Side-chain changes in a nanobody designed against a YciI family protein

The target was a YciI family protein from unclassified Nocardioides.

Target sequence: MSRYMVLIPGDEAAWAETDQAEKERVYQAHTDFAKLLADRGHTFVTGAELAPSREGRVVSGDLDAVTVTDGPYAESAEQLSGFYVIDTEDVDDLCRCVGRLTGTGGRIEVRECRGGGM

Starting nanobody, numbered sequentially along the chain: QVQLQESGGGLVQAGGSLRLSCAASGGTLANYNMAWFRQAPGKAREFAAGIRLSDGRTDYEDSVKGRFTISRDNAKNTMYLQMNSLKPEDTAVYYCAATNTILMRHKWTEKQMTYWGKGTQVTVSS

In silico complex, binder last:
């Protein structure tokens, strides 16, 4: 069993302008994804939808001289909009399940959480 | 996977109160969108109350709003439904349900739920 992040970027401006029928398809994809994970033995650990990137805080500098500015972290049309953390014994099958989310458009990154590589 | 078990159902006089519990095992309840659904005799199962994973926002079906309160105790890994001012129309089997999707419709539907308890009977006599 290894732990993976499912990182979901999105175009925040495009989402705000998306009509209700398209939003409904995305909501349904997330519902289907949750059922697929349960059916195929991939374990949900945690996850969240994130606030808009402009509400984030970008922190830099040393402890004695921390600088905090408003997000986004990077200049990009796509910003991280949400994430899942999933435990699985079959990451290839997890990626196939993630296809339910990408089927509504966009790309999603699945990346292993390295547990103590030392 | 999470397993859900309801308790606290029973017979109560109209105007009375009951508190339902939904204990979770095999998962941390704080990581789930949680809801109570109910099914009256001869009717479809319908949403009653929900609490969201993302921000803990609660939602209620109109006929129970102001009388029912959903809450959770993360330390006990248990969700509750406090039901006050009960009416005969509240007679139903009450089910707790959960899903761990991060993006959910604002309207709660049973088709969005992944895990279900077996239900507990609430009977409100006039």
């Amino acid at each position: 069993m290894s732990r993976y992040m499912v990182l979901i970027p999105g175009d925040e401006a495009a989402w705000a302008e998306t009509d209700q029928a398209e939003k409904e398809r995305v909501y349904q994809a997330h519902t289907d994804f949750a059922k697929l994970l349960a059916d195929r033995g991939h374990t949900f650990v945690t996850g969240a939808e994130l606030a808009p990137s402009r509400e984030g805080r970008v922190v830099s500098g040393d402890l004695d001289a921390v600088t905090v500015t408003d997000g986004p972290y990077a200049e990009s049309a796509e910003q991280l909009s949400g994430f899942y953390v999933i435990d699985t014994e079959d990451v290839d099958d997890l990626c196939r399940c993630v296809g339910r989310l990408t089927g509504t458009g966009g790309r999603i990154e699945v990346r292993e959480c390295r547990g103590g590589g030392m | 996977q999470v397993q859900l078990q309801e308790s606290g159902g029973g017979l109560v006089q109209a105007g009375g109160s009951l508190r339902l519990s939904c204990a979770a095992s095999g998962g941390t309840l704080a990581n789930y969108n949680m809801a109570w659904f109910r099914q009256a005799p001869g009717k479809a199962r319908e949403f009653a109350a929900g609490i969201r994973l993302s921000d803990g926002r609660t939602d209620y079906e109109d006929s129970v709003k102001g009388r029912f309160t959903i809450s959770r105790d993360n330390a006990k890994n248990t969700m509750y439904l406090q039901m006050n001012s009960l009416k005969p129309e509240d007679t139903a089997v009450y089910y707790c349900a959960a899903t761990n999707t991060i993006l959910m419709r604002h309207k709660w539907t049973e088709k969005q739920m992944t895990y279900w308890g077996k239900g507990t009977q609430v009977t409100v006599s006039s």

Every structure and binding outcome described here was computed rather than measured.

In the first step, the binder carrying T to M at position 101 and Q to L at position 112, both in CDR3, was predicted to bind far more weakly than the parent sequence. T101 had rested against the target's helical H30, while Q112 had only grazed target T31. The variant could not be docked reliably, and neither change could be blamed individually.

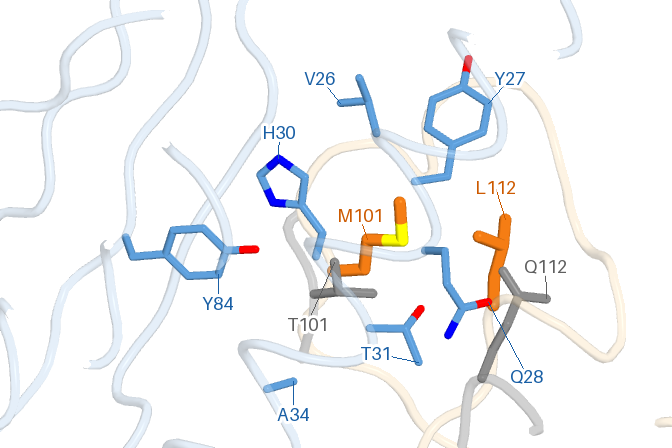
T to M at position 101 and Q to L at position 112 near target H30 and T31, with old side chains gray, new ones orange and target residues blue. These views use one predicted model apiece and draw its polar contacts as dashes; the discussion ignores those that don't recur across predictions.

Combining N to Y at position 31 with I to L at position 102 counted as a heavy loss for predicted binding. In CDR1, N31 had lain against target F44 and T46 and hydrogen-bonded to the V45 backbone. In CDR3, I102 had nestled among target H30, G47, A48, G82, F83 and Y84, its backbone hydrogen-bonded to Y84. Either change might have spoiled a close fit, and no dependable binding mode emerged.

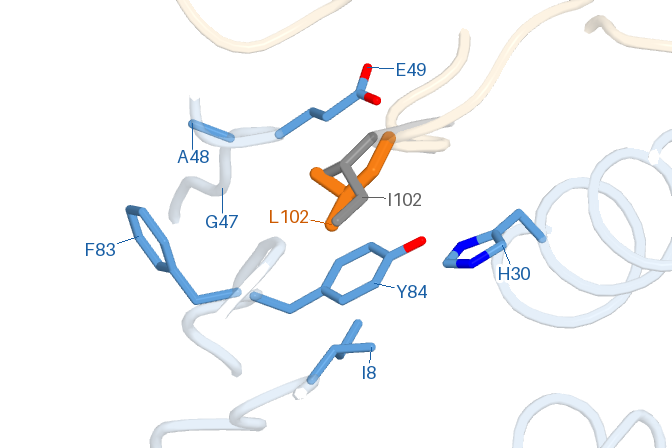
I to L at position 102, with target H30, G47, A48, F83 and Y84.

In the computational screen, M to L at position 104 left binding about unchanged. This CDR3 methionine had only brushed target Y27, and leucine made no lasting contact, suggesting a peripheral position. Binder Y32 gained contact with target F44 without evident benefit. The change was not kept.

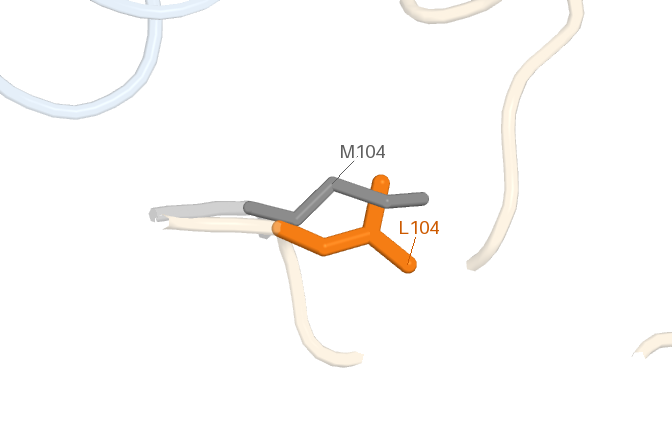
M to L at position 104, with no target residue close enough to draw.

With I to F at position 102 in place, the binder was predicted to fall far short of the parent sequence. Its placement became uncertain. The site between target H30 and the strand residues had accommodated a branched aliphatic side chain, and a rigid aromatic ring was probably the wrong size or shape.

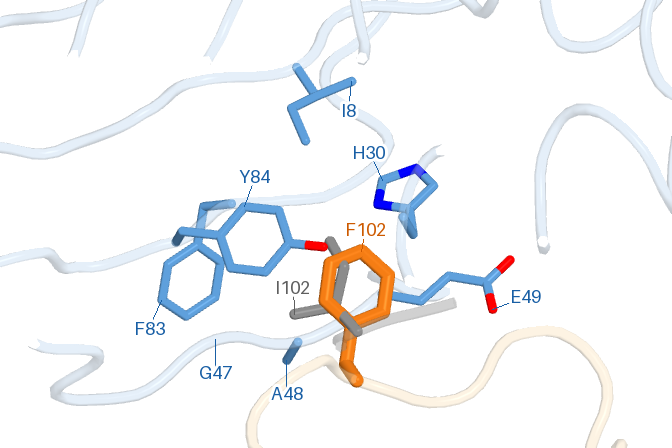
I to F at position 102, with target H30, G47, A48, F83 and Y84.

The main effect of R to F at position 105 was a much weaker predicted interaction. This CDR3 arginine had lain along target E24 and Y27, forming a salt bridge with E24 and a hydrogen bond to Q28. Phenylalanine could offer neither polar bond, which may explain why the complex was no longer modelled convincingly.

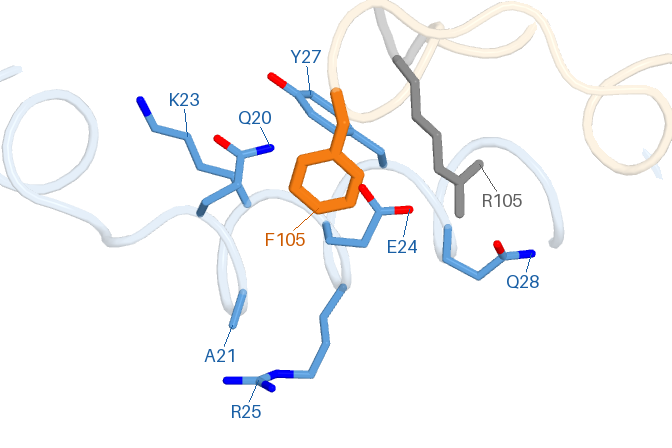
R to F at position 105, laid onto the parent's pose, with target E24, Y27 and Q28.

The binder carrying R to L at position 105 and Y to I at position 115 greatly underperformed the parent sequence in predicted binding, with no reliable docked arrangement. Leucine again put a nonpolar group beside the acidic target E24. However, the aromatic ring that had met target A38 from CDR3 position 115 was also gone, so the cause remained ambiguous.

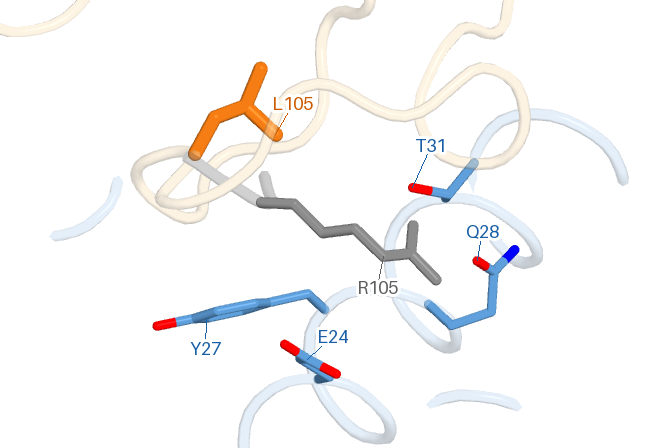
R to L at position 105, with target E24, Y27, Q28 and T31.

Q to T at position 112 amounted to a loss for predicted binding and left the binder's placement in doubt. Glutamine's faint contact with target T31 did not explain so clear an effect. An influence on the shape of CDR3 was possible.

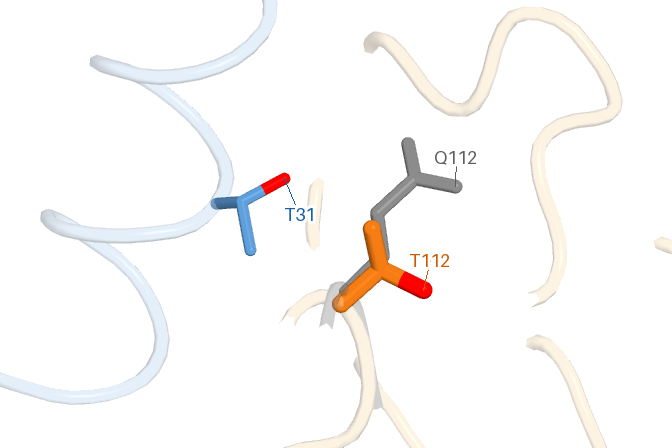
Q to T at position 112, with target T31.

In the screen, T to A at position 101 together with K to S at position 111 was predicted to strengthen binding. Alanine preserved the contact with target H30, serine preserved CDR3's backbone hydrogen bond to target K35, and binder Y32 gained contact with target F44. A smaller residue may have fitted better against the helix, or removing a positive charge near K35 may have eased repulsion, but the two effects were not separated. Both changes entered the parent sequence.

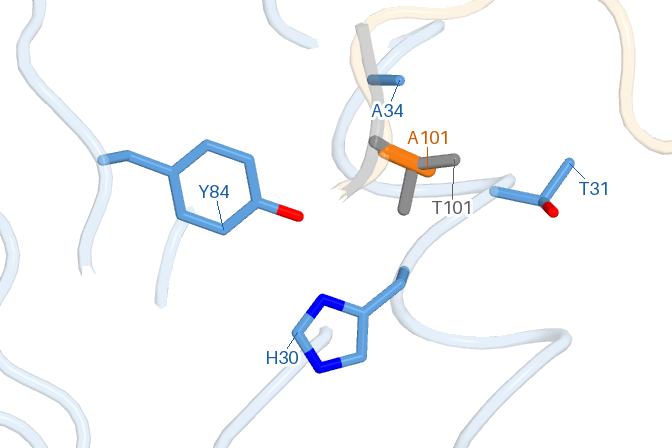
T to A at position 101, with target H30, T31, A34 and Y84.

With R to S at position 105 in place, the binder was predicted to outbind the parent sequence. Serine gave up the salt bridge and the bond to target Q28 but hydrogen-bonded to E24, while binder A101 and Q112 settled against target T31. Set beside phenylalanine and leucine, this suggested that a hydrogen-bond donor mattered more here than charge, and that a compact one let the loop sit closer. The change was carried forward.

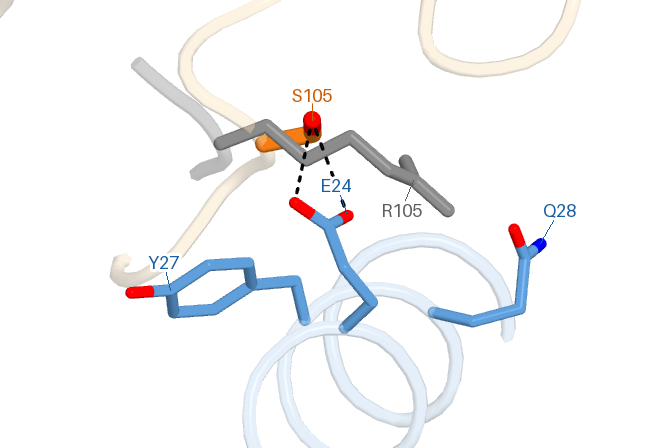
R to S at position 105, with target E24, Y27 and Q28.

The consequence of A to G at position 101 was a large drop in the predicted interaction. Alanine had pressed against target H30 and T31, whereas glycine merely skimmed H30, A34 and Y84. CDR1 suffered too: binder N31 lost its packing and hydrogen bond with target T46, and Y32 left target F44. The methyl group probably both filled space and restrained the loop, helping to seat the whole binder.

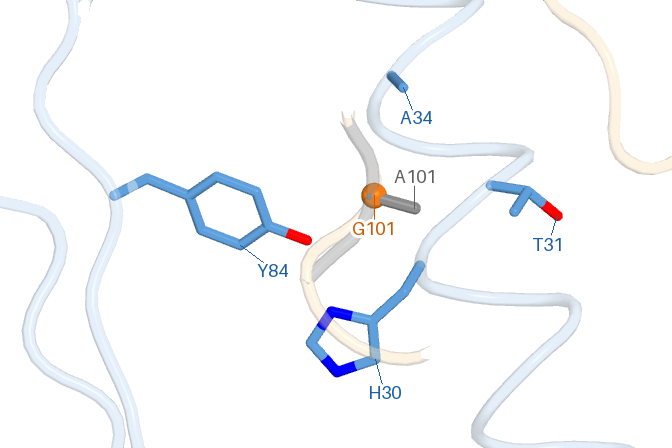
A to G at position 101, with target H30, T31, A34 and Y84.

The binder carrying T to V at position 114 outperformed the parent sequence in predicted binding. This CDR3 threonine had contacted target K35, and valine reached A34 as well. Exchanging a hydroxyl for a methyl group likely suited a surface formed by alanine and the aliphatic stem of lysine. The gain came even though binder A101 and Q112 lost their packing against target T31. Valine joined the parent sequence.

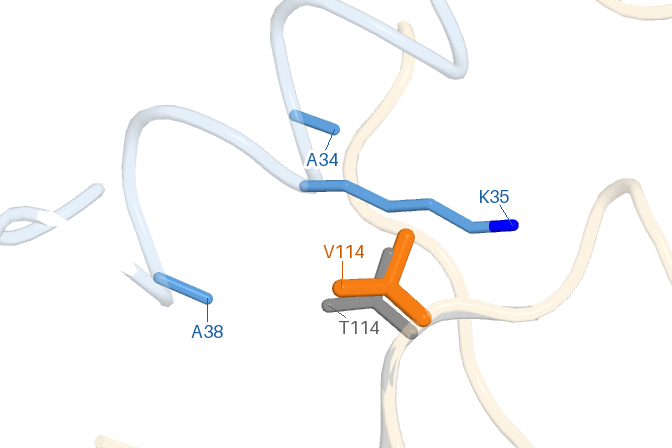
T to V at position 114, with target A34, K35 and A38.

T to S at position 28, in CDR1, was a setback for predicted binding. Neither residue touched the target consistently, although binder Y115 lost its contact with target A38. The contacts did not reveal how the two were connected.

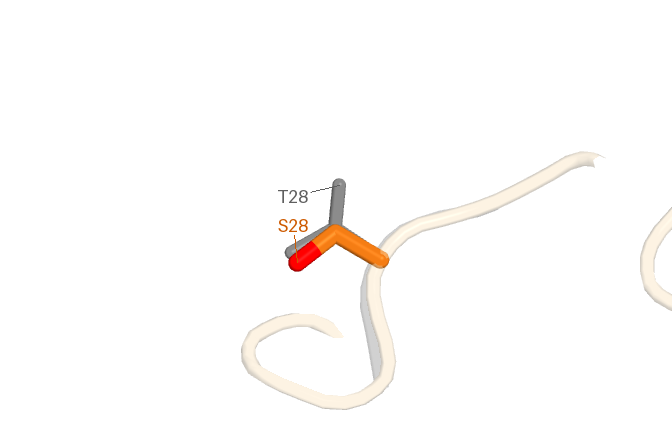
T to S at position 28, with no target residue close enough to draw.

In the screen, Y to G at position 115 was predicted to weaken binding. Tyrosine had covered target A38, while glycine made no persistent contact. Uncovering this small hydrophobic patch, and perhaps loosening the base of CDR3, could account for the decline.

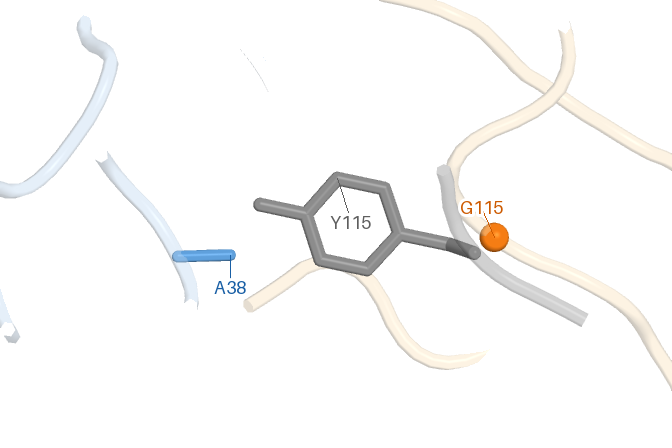
Y to G at position 115, with target A38.

With Q to H at position 112 in place, the binder was expected to underperform the parent sequence. Glutamine had grazed target T31, and histidine came lightly against E24, Q28 and T31 without a firm interaction. These contacts left the loss unexplained.

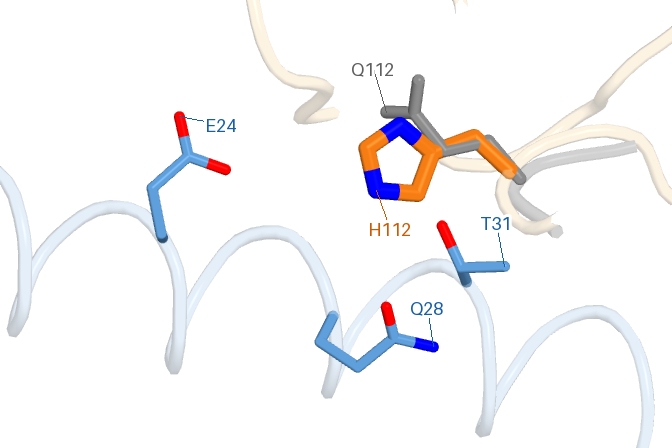
Q to H at position 112, with target E24, Q28 and T31.

The notable feature of S to A at position 111 was that it left the predicted interaction essentially alone. The hydrogen bond to target K35 persisted, as it had with lysine and serine, because it came from the binder's backbone. The hydroxyl thus seemed dispensable, but with no gain the parent sequence retained serine.

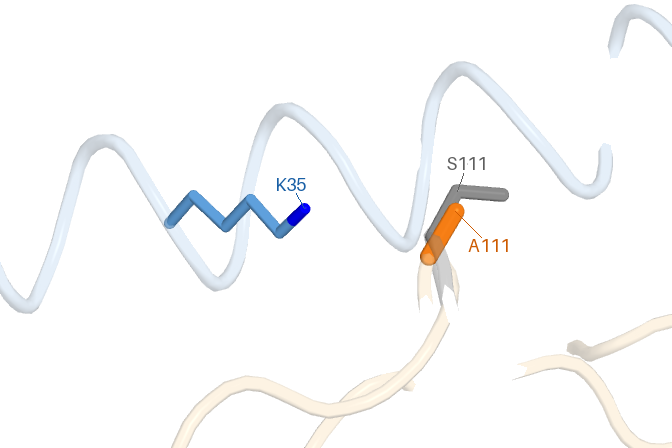
S to A at position 111, with target K35.

The best design combined T to A at position 101, R to S at position 105, K to S at position 111 and T to V at position 114. Its interface was modelled with confidence, and it was predicted to bind far better than the starting nanobody.

Final sequence: QVQLQESGGGLVQAGGSLRLSCAASGGTLANYNMAWFRQAPGKAREFAAGIRLSDGRTDYEDSVKGRFTISRDNAKNTMYLQMNSLKPEDTAVYYCAATNAILMSHKWTESQMVYWGKGTQVTVSS

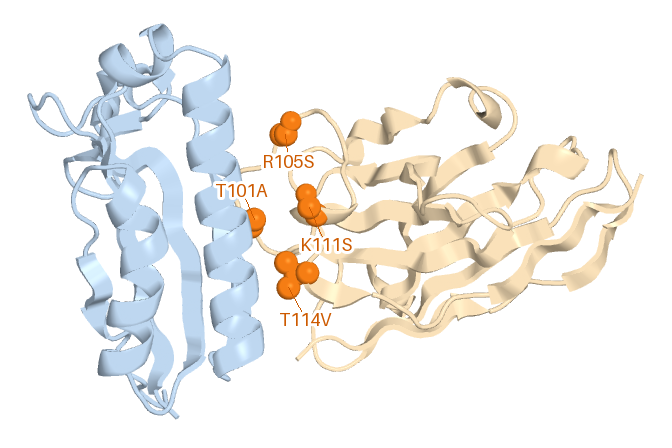
The final complex, with the target pale blue, the binder pale orange and the changed side chains as orange spheres.

Overall, the predictions favored a binder that spanned the target's helical face and neighboring strands, with isoleucine at position 102 lodged between target H30 and Y84. Around it, binder N31, Y32 and N100 met target F44, with N31 also hydrogen-bonding to V45 and T46, while binder L103 contacted target Y27, H30 and E49. Along the helical face, the favored residues were alanine at 101 against target H30, a small hydrogen-bond donor at 105 for E24, hydrophobic valine at 114 for A34 and K35, and tyrosine at 115 over A38. Serine and alanine served equally at 111, where the backbone made the bond.

The predictions disfavored an aromatic ring at 102 or 105, glycine at 101 or 115, and the replacements tried for binder Q112 and T28, despite their scant contact with the target. Methionine at 101, leucine at 102 or 105, tyrosine at 31 and isoleucine at 115 also warranted caution, although each was tested only alongside another change.